Designing a minibinder for the xilA ketoreductase domain

A tyrosine that meets both helices of the starting binder marks this site on the ketoreductase domain of xilA, a highly reducing polyketide synthase from Penicillium crustosum. Every structure and outcome here is a computer prediction, unconfirmed by experiment.

Target: ASYILVGGLSPLGRCIIRWMVSRGAQHLSVWSRRGADNLSPEAAALINEMASQGVHIQIVTCDVSNREQVLRSMQDANSERAVRGVFNYAVSYQDISFDKMTADMFYQGMAAKVFGTKNLHEATANLPLDFFTMTSSLGTVYAFPTQSTYLAANNFLDYFARYRRQSGLPATTVSLGFIK

Starting binder: MSEKETKEEFGRALLRYIREAYGLIRREIIREYGGDEKTMEKKLEKADKFFSEVFEKAMENLSS

Modelled complex:
């Protein structure tokens, strides 16, 4: 079985990978907008460490707000090895100073969270997933309290989890908290 | 659910998400700056103008 991890090899992503491997995962497909571009030394080290343990980490360039990219990438992953889980920890916003944040950028960040989640749902609605897990881990929005945007994002994810469960599909939200 | 119905449902969810973010931000500004009315009012005015623009963008994109 393979598992899709949306959010790249950030510190959070690396923690999730280690946890999943401790629970027996052997094939992970890690999705992000940048893919393998500019991997941190820590990310490269994790990939090598996991490979020495027989764990395969595939890195995929995919913008989940783009429906075509999600459908194609999910089909590719599933045809190679059956997809049994999705863990979406993608950041809705980027760290941006107040002077540089526009209303359009803010809207696009929120829309990306909503429609990225929608796209992942649509690409997996017919797959026998064991889990579909979502977190809200937000970058800093300097113009406004980050706890408020984090809480609003969590409220959307709770709504979406109920939406999936009403259709008989697995859905879980995980609140990671905001660490200042 | 049809693709059209799903798009409409998620459009409504996005508007609610934006509305909730705005309301939470206003309440936090009041909580944090309520002892300094001039600063509080300035920050609320900025937030109100910013979210007015966010809602305009949302309406444009969801209408298309």
């Amino acid at each position: 079985a393979s598992y899709i991890l949306v959010g790249g090899l950030s510190p959070l992503g690396r923690c999730i990978i280690r946890w999943m491997v401790s629970r027996g995962a052997q094939h992970l497909s890690v999705w992000s907008r940048r893919g393998a571009d500019n991997l941190s030394p820590e990310a490269a080290a994790l990939i090598n460490e996991m490979a020495s343990q027989g764990v395969h980490i595939q890195i995929v360039t995919c913008d989940v707000s783009n429906r075509e990219q999600v459908l194609r990438s999910m089909q590719d992953a599933n045809s190679e090895r059956a997809v049994r889980g999705v863990f979406n920890y993608a950041v809705s916003y980027q760290d941006i100073s107040f002077d540089k944040m526009t209303a359009d950028m803010f809207y696009q960040g929120m829309a990306a969270k909503v429609f990225g989640t929608k796209n992942l749902h649509e690409a997996t609605a017919n797959l026998p997933l064991d889990f579909f897990t979502m977190t809200s881990s937000l970058g800093t929005v300097y113009a406004f309290p980050t706890q408020s945007t984090y809480l609003a994002a969590n409220n959307f994810l709770d709504y979406f989890a109920r939406y999936r469960r009403q259709s008989g599909l697995p859905a879980t939200t995980v609140s990671l908290g905001f660490i200042k | 659910m049809s693709e059209k119905e799903t798009k409409e449902e998620f459009g409504r969810a996005l508007l609610r998400y934006i509305r909730e973010a705005y309301g939470l931000i206003r309440r936090e500004i009041i909580r944090e700056y309520g002892g300094d009315e001039k600063t509080m009012e300035k920050k609320l005015e900025k937030a109100d103008k910013f979210f007015s623009e966010v809602f305009e963008k949302a309406m444009e994109n969801l209408s298309s």

The binder has 64 residues and carries every mutation; all residues numbered above 64 belong to the target. Its first helix lays F10, L14 and Y17 around target V114, while its second covers A103, F106 and that tyrosine, Y107. Each variant is made from, and compared with, the incumbent, the best design so far.

What do T6L, E9V and K46E do? T6 grazes target K118, E122 and Y163, E9 hydrogen-bonds to Y159, and K46 rests on F98.

Result: The set is predicted to be harmless but no real improvement, so the starting design stays. L6 settles against K118, H121 and E122, and V9 against Y163, but the Y159 bond and F98 contact disappear. Gains and losses may cancel.

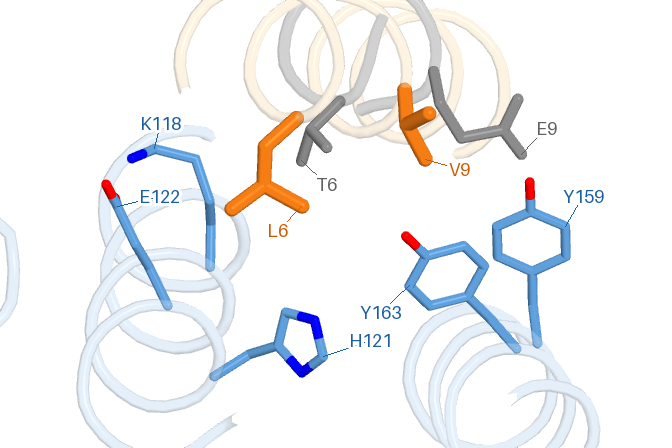
T6L and E9V near K118, E122, Y159 and Y163, with old side chains gray, new ones orange and target residues blue. Dashes in these pictures mark polar contacts in a single prediction; the description keeps to bonds found in a majority of the models.

How do Y17F, K46L and A47L fare? Y17 nestles among target M110, K113, V114, A152, A153 and F156, K46 touches F98, and A47 brushes F144.

Result: The variant underperforms in silico and cannot be placed reliably. Losing the tyrosine hydroxyl or crowding position 47 could be responsible.

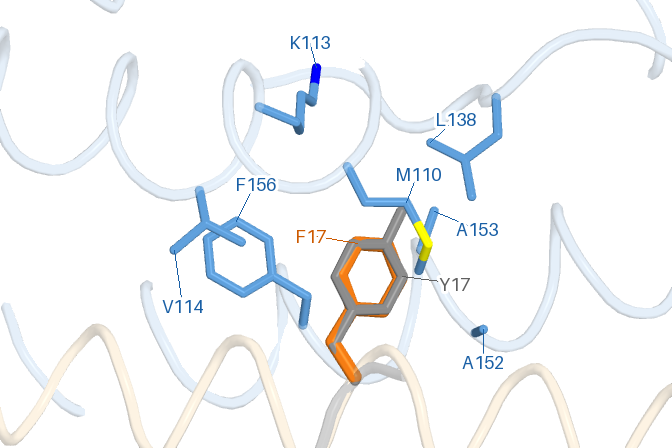
Y17F among target M110, K113, V114 and F156.

What about T6I, I25T and F55Y? T6 makes only light contact, I25 lies against target F144 and P145, and F55 has no lasting partner on the target.

Result: The calculation strongly disfavors them and yields no dependable binding arrangement. The smaller, more polar threonine may suit the nonpolar F144 and P145 poorly.

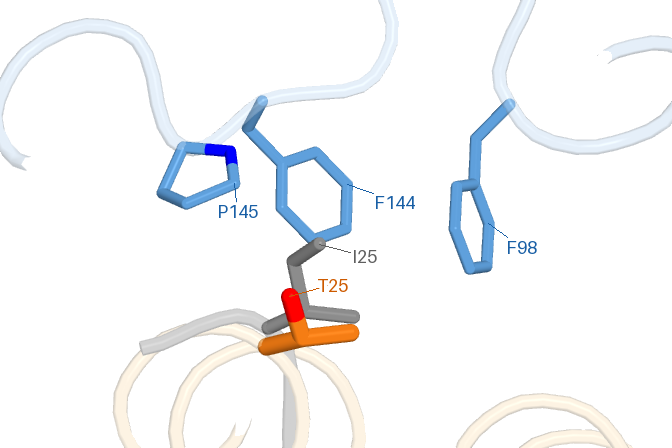
I25T near target F98, F144 and P145, with the old binder laid onto the new pose.

What follows from L14V, E20V and E28Y? L14 fits against target Y107, M110, A111, V114 and F115. E20 skims A152 and N155, while E28 touches P145 and hydrogen-bonds to S148.

Result: Binding is predicted to be much weaker, with the binder's position uncertain. Valine may be too short for leucine's niche, and tyrosine may not reproduce the S148 bond.

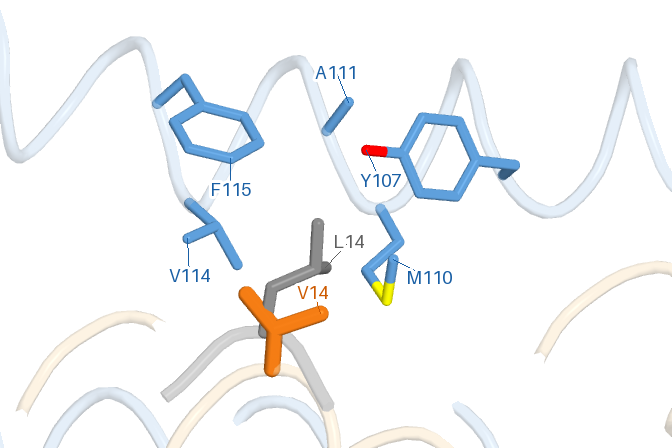
L14V beside target Y107, M110, V114 and F115.

What happens with A13M, S52A and E53Q? A13 touches target Y159, S52 makes no steady contact, and E53 just reaches A103.

Result: This variant is predicted to bind far more tightly and becomes the incumbent. M13 extends into the aromatic cluster of F156, Y159, F160 and Y163, which suits a flexible, nonpolar side chain. The other mutations add no contacts, so filling this space is the likeliest explanation, though A13M is not tested alone.

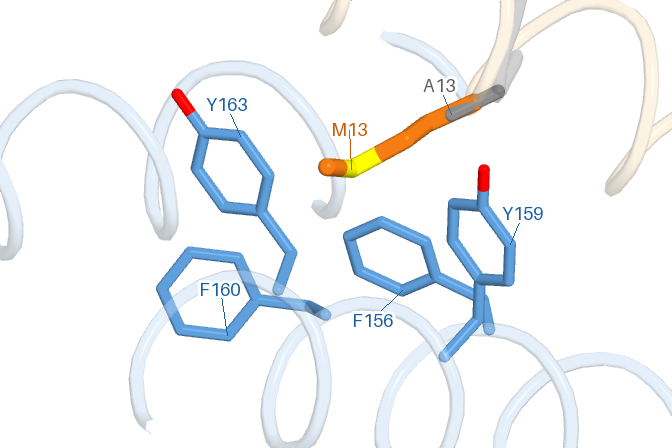
A13M with target F156, Y159, F160 and Y163.

How do M13S, Y17F and K57Y compare? M13 occupies the aromatic cluster, Y17 sits between target M110 and F156, and K57 forms a salt bridge with D104 while leaning on Y107.

Result: The variant is far inferior by the score and has no trustworthy pose. Small, polar serine probably leaves the cluster unfilled, although all three mutations could contribute.

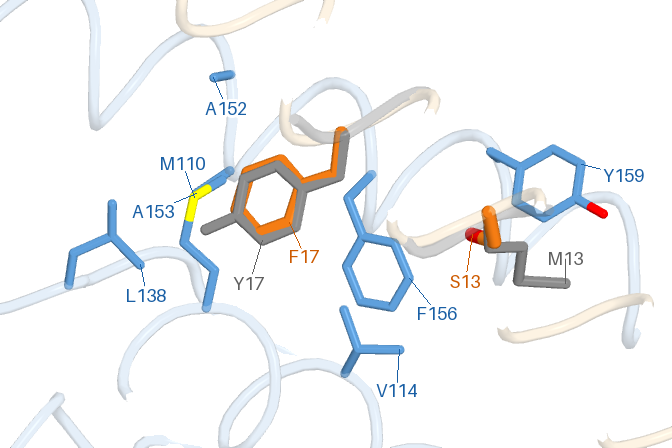
Y17F and M13S near target M110, V114, F156 and Y159.

What if Y17F and K57Y come with L24R instead? L24 lies against target S148, L151 and A152, its backbone hydrogen-bonded to S148.

Result: This combination is predicted to be harmful. F17 and R24 keep their predecessors' partners, and Y57 trades the salt bridge for packing on A103, D104 and Y107. The contacts offer no clear cause, but Y17F recurs in disfavored variants, hinting that the hydroxyl matters.

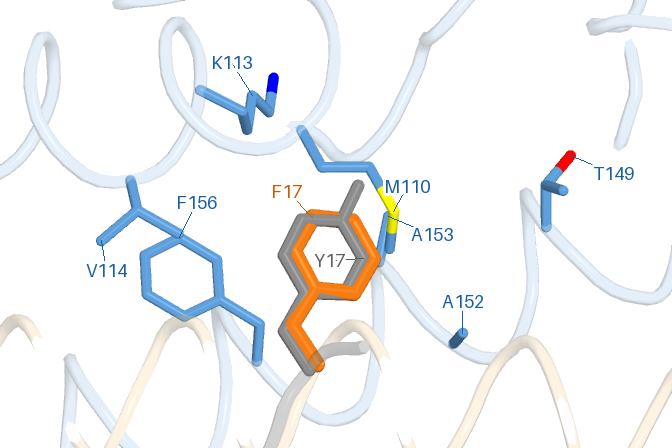
Y17F with target M110, K113, A152 and F156.

Where do I25Y, F51H and N61E lead? In the incumbent, I25 touches target F144, F51 touches F106, and N61 touches Y107.

Result: The design underperforms badly in silico. Y25 shifts to F98 and P145, H51 loses steady contact, and E61 stays on Y107. Binder F10, L14 and I18 also lose some packing, suggesting that the bulky tyrosine or more polar histidine disturbs the wider fit.

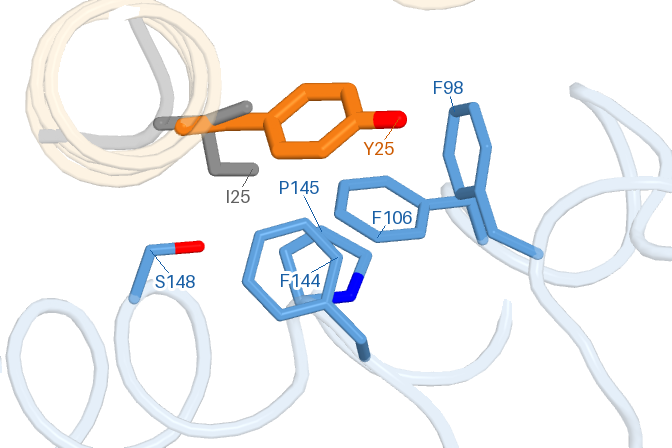
I25Y near target F98, F106, F144 and P145.

What is the effect of L14V, Y17M and F50I? L14 and Y17 share target M110 and V114, while F50 covers T102, A103 and F106.

Result: Much weaker binding is predicted. V14 scarcely reaches the target, M17 gains L138 but loses K113 and A153, and I50 exchanges F106 for M101. All remain nonpolar, so size and shape probably matter as well as hydrophobicity.

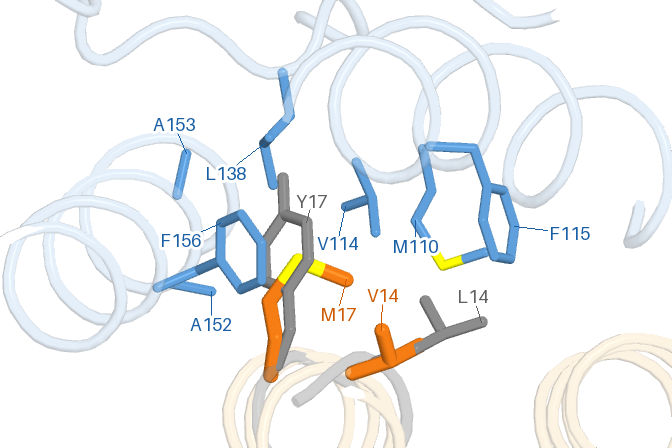
Y17M and L14V among target M110, V114, L138 and F156.

What comes of T6N, Y17E and Q53W? Y17 is in its largely nonpolar pocket beside target K113, while T6 lightly touches the E122 area and Q53 grazes A103.

Result: They are strongly disfavored by the calculation. E17 forms a salt bridge with K113 and a hydrogen bond to the F156 backbone, W53 meets A103 and D104, and N6 remains peripheral. The new bonds may not repay the cost of removing a ring and burying a charge.

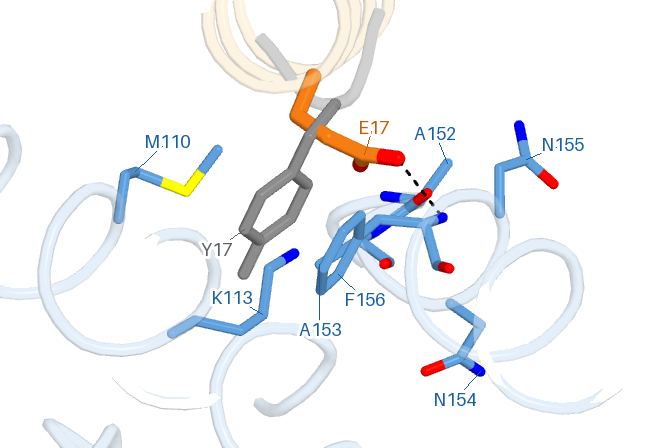
Y17E beside target M110, K113, A153 and F156.

How does the binder respond to F10W, E20Y and F50M? F10 contacts target V114, K118, H121, F160 and Y163, E20 now hydrogen-bonds to N155, and F50 lies beside F106.

Result: The variant is about level by the score, and the incumbent stays. W10 occupies much the same site, Y20 rests on A152 and N155, and M50 adds F98 and M101. Binder L14 loses Y107 and M110, perhaps offsetting any gain.

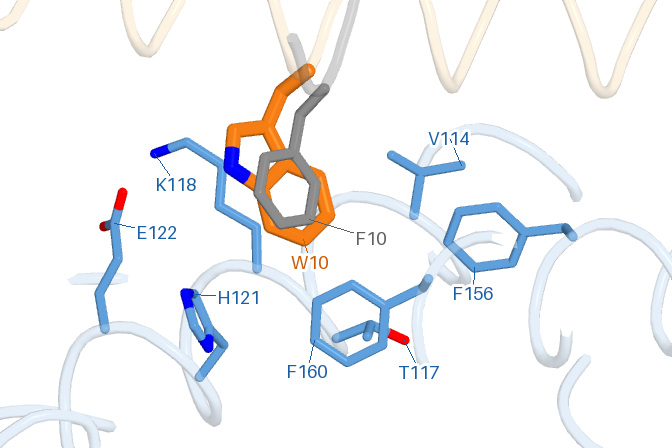
F10W with target V114, T117, K118, H121 and F160.

What do T6N, A21N and L24R bring? T6 is at the rim, A21 brushes target M110 and A152, and L24 covers S148, L151 and A152.

Result: The set is predicted to be very harmful, and no reliable complex emerges. Position 21 may lack room for a larger polar group, or arginine may suit leucine's mostly nonpolar patch poorly.

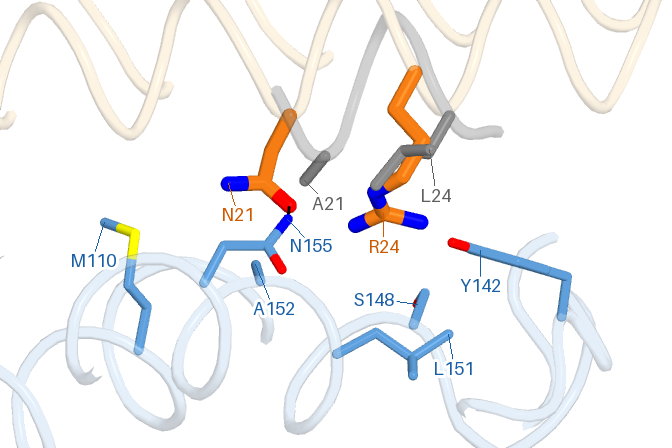
L24R and A21N near target M110, S148, L151 and A152.

What about E20D, K46R and N61D? E20 hydrogen-bonds to target N155, K46 now has no steady partner, and N61 rests on Y107.

Result: This variant slightly outperforms the incumbent in silico and replaces it. D61 adds a hydrogen bond to Y107, D20 only grazes A152 and N155, and R46 makes no lasting contact. A carboxylate is a good acceptor for a tyrosine hydroxyl, which may explain the small gain despite some lost packing at binder F10 and L14.

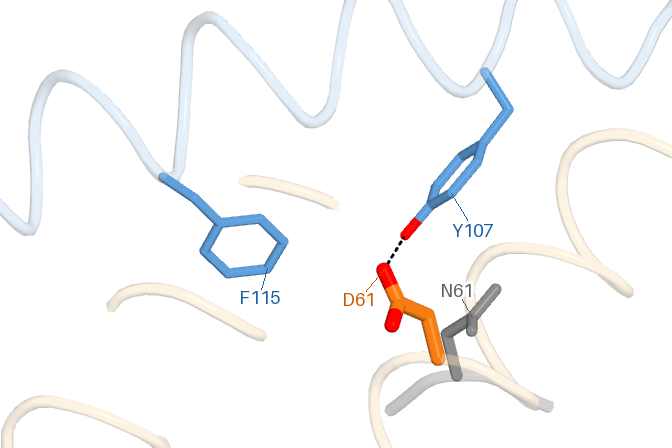
N61D with target Y107 and F115.

How do T6L, E9I and K57I perform? T6 now touches target E122, and E9 bonds to Y159 and touches Y163. K57 lies along A103, D104 and Y107, salt-bridged to D104.

Result: Tighter binding is predicted, and all three are carried forward. L6 meets K118 and E122, I9 keeps Y163, and I57 keeps its neighbors without the salt bridge. Binder F10 also picks up V114 and F115. Nonpolar side chains may suit these rings and the carbon stems of the charged residues, though the individual contributions cannot be separated.

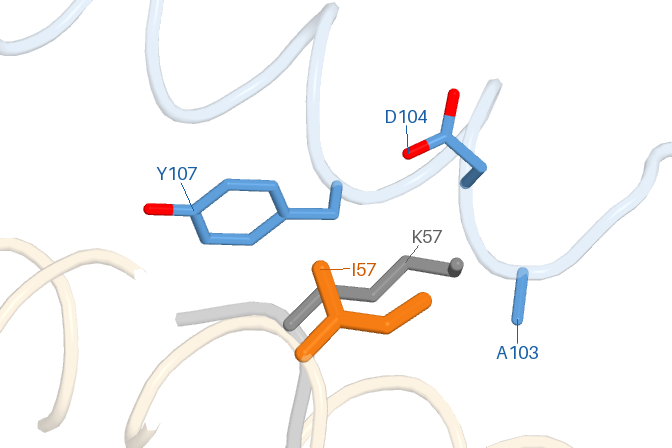
K57I beside target A103, D104 and Y107.

What happens with L24R, E28D and I57W? L24 and E28 both hydrogen-bond to target S148, with L24 also against L151 and A152 and E28 against P145. I57 lies along Y107.

Result: The calculation disfavors this variant by a wide margin. R24 retains only glancing contacts, D28 bonds to the backbone of Q147 and S148, and W57 keeps its neighbors and adds a backbone hydrogen bond to Y107. Losing leucine's snug fit plausibly outweighs the new bonds.

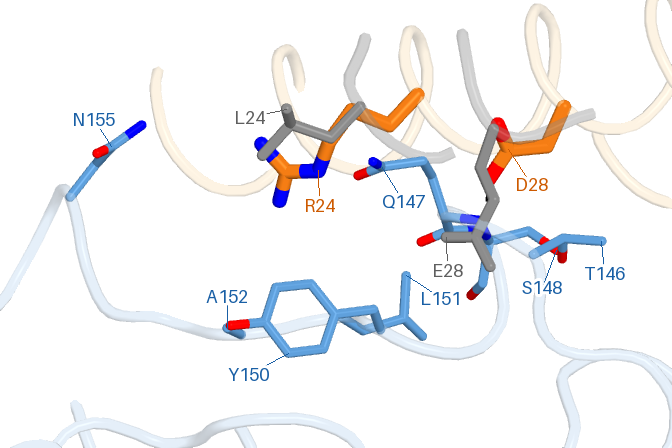
E28D and L24R near target Q147, S148, L151 and A152.

Where do M13I, R16N and I25T take the design? M13 now contacts target F156, F160 and Y163, R16 lies against Y159 and hydrogen-bonds to it, and I25 skims S148.

Result: It is inferior by the score. I13 reaches only F156 and Y159, and N16 loses contact, although T25 gains P145 and a bond to S148. The shorter side chains at 13 and 16 probably cover the aromatic cluster less well.

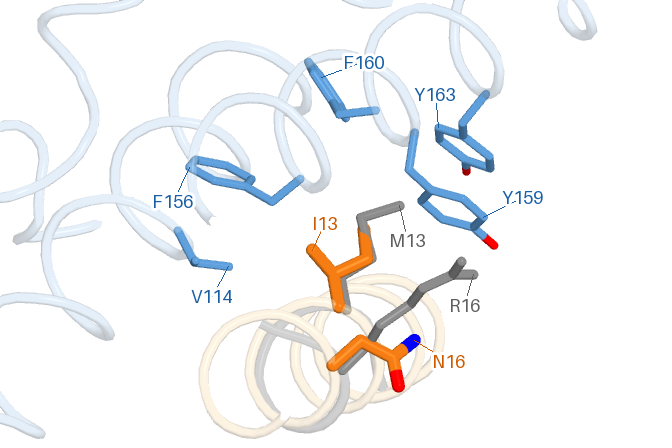
M13I and R16N with target F156, Y159, F160 and Y163.

What do M1F, Y33L and F50V change? M1, in a loop, brushes target Y163, and Y33 has no steady contact. F50 spans F98, M101, T102, A103 and F106.

Result: The variant is predicted to bind slightly more weakly and is set aside. F1 settles on Y163 and L33 on F144, but V50 holds only A103 and F106. The added contacts may partly compensate for the missing ring.

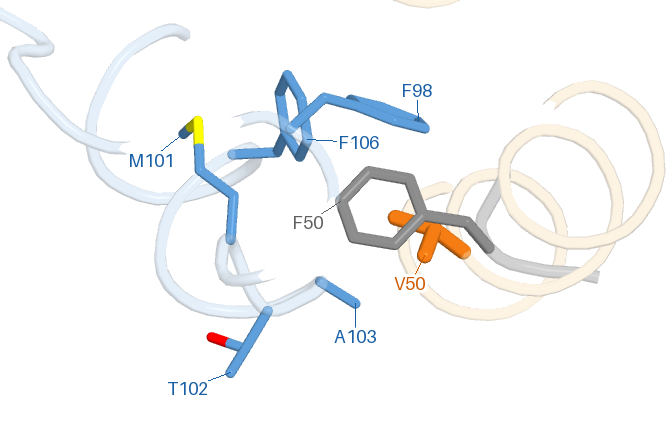
F50V near target F98, M101, A103 and F106.

The best design overall carries T6L, E9I, A13M, E20D, K46R, S52A, E53Q, K57I and N61D. It is predicted to bind far more tightly than the start, with a confidently modelled interface.

Final binder: MSEKELKEIFGRMLLRYIRDAYGLIRREIIREYGGDEKTMEKKLERADKFFAQVFEIAMEDLSS

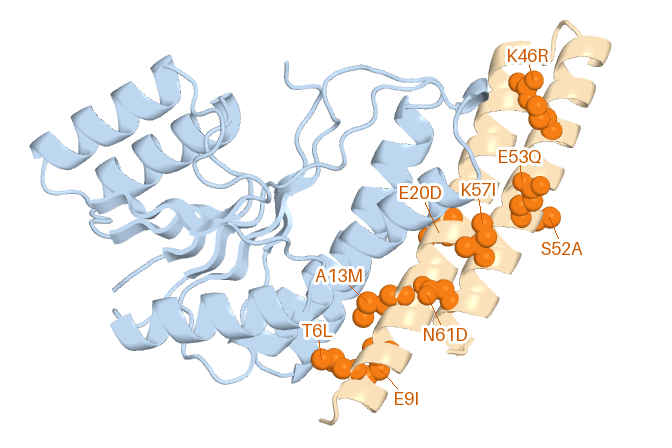
The whole final complex, with the target pale blue, the binder pale orange and side chains that differ from the start as orange spheres.

What does this target want from a binder? The predictions favor a broad nonpolar face on the first helix: an aromatic ring at 10 near target H121 and F160, methionine at 13 in the aromatic cluster, leucine at 14 against M110 and V114, and tyrosine at 17 beside K113 and F156. Binder L24 extends this face to L151 and A152. On the second helix, a large nonpolar residue at 50 covers the patch from F98 to F106. Aliphatic side chains at 6, 9 and 57 are favored as a group.

Polar contacts border this face in the final model, pairing binder E3 with target R67, R16 with Y159, E28 with S148, R46 with D99 and D61 with Y107.

The predictions disfavor variants that shorten M13 or L14, replace Y17 or I25, or put arginine at 24, although each of these mutations is seen only alongside others. Overall, they favor keeping the nonpolar core well filled over giving up that packing for a new hydrogen bond or salt bridge.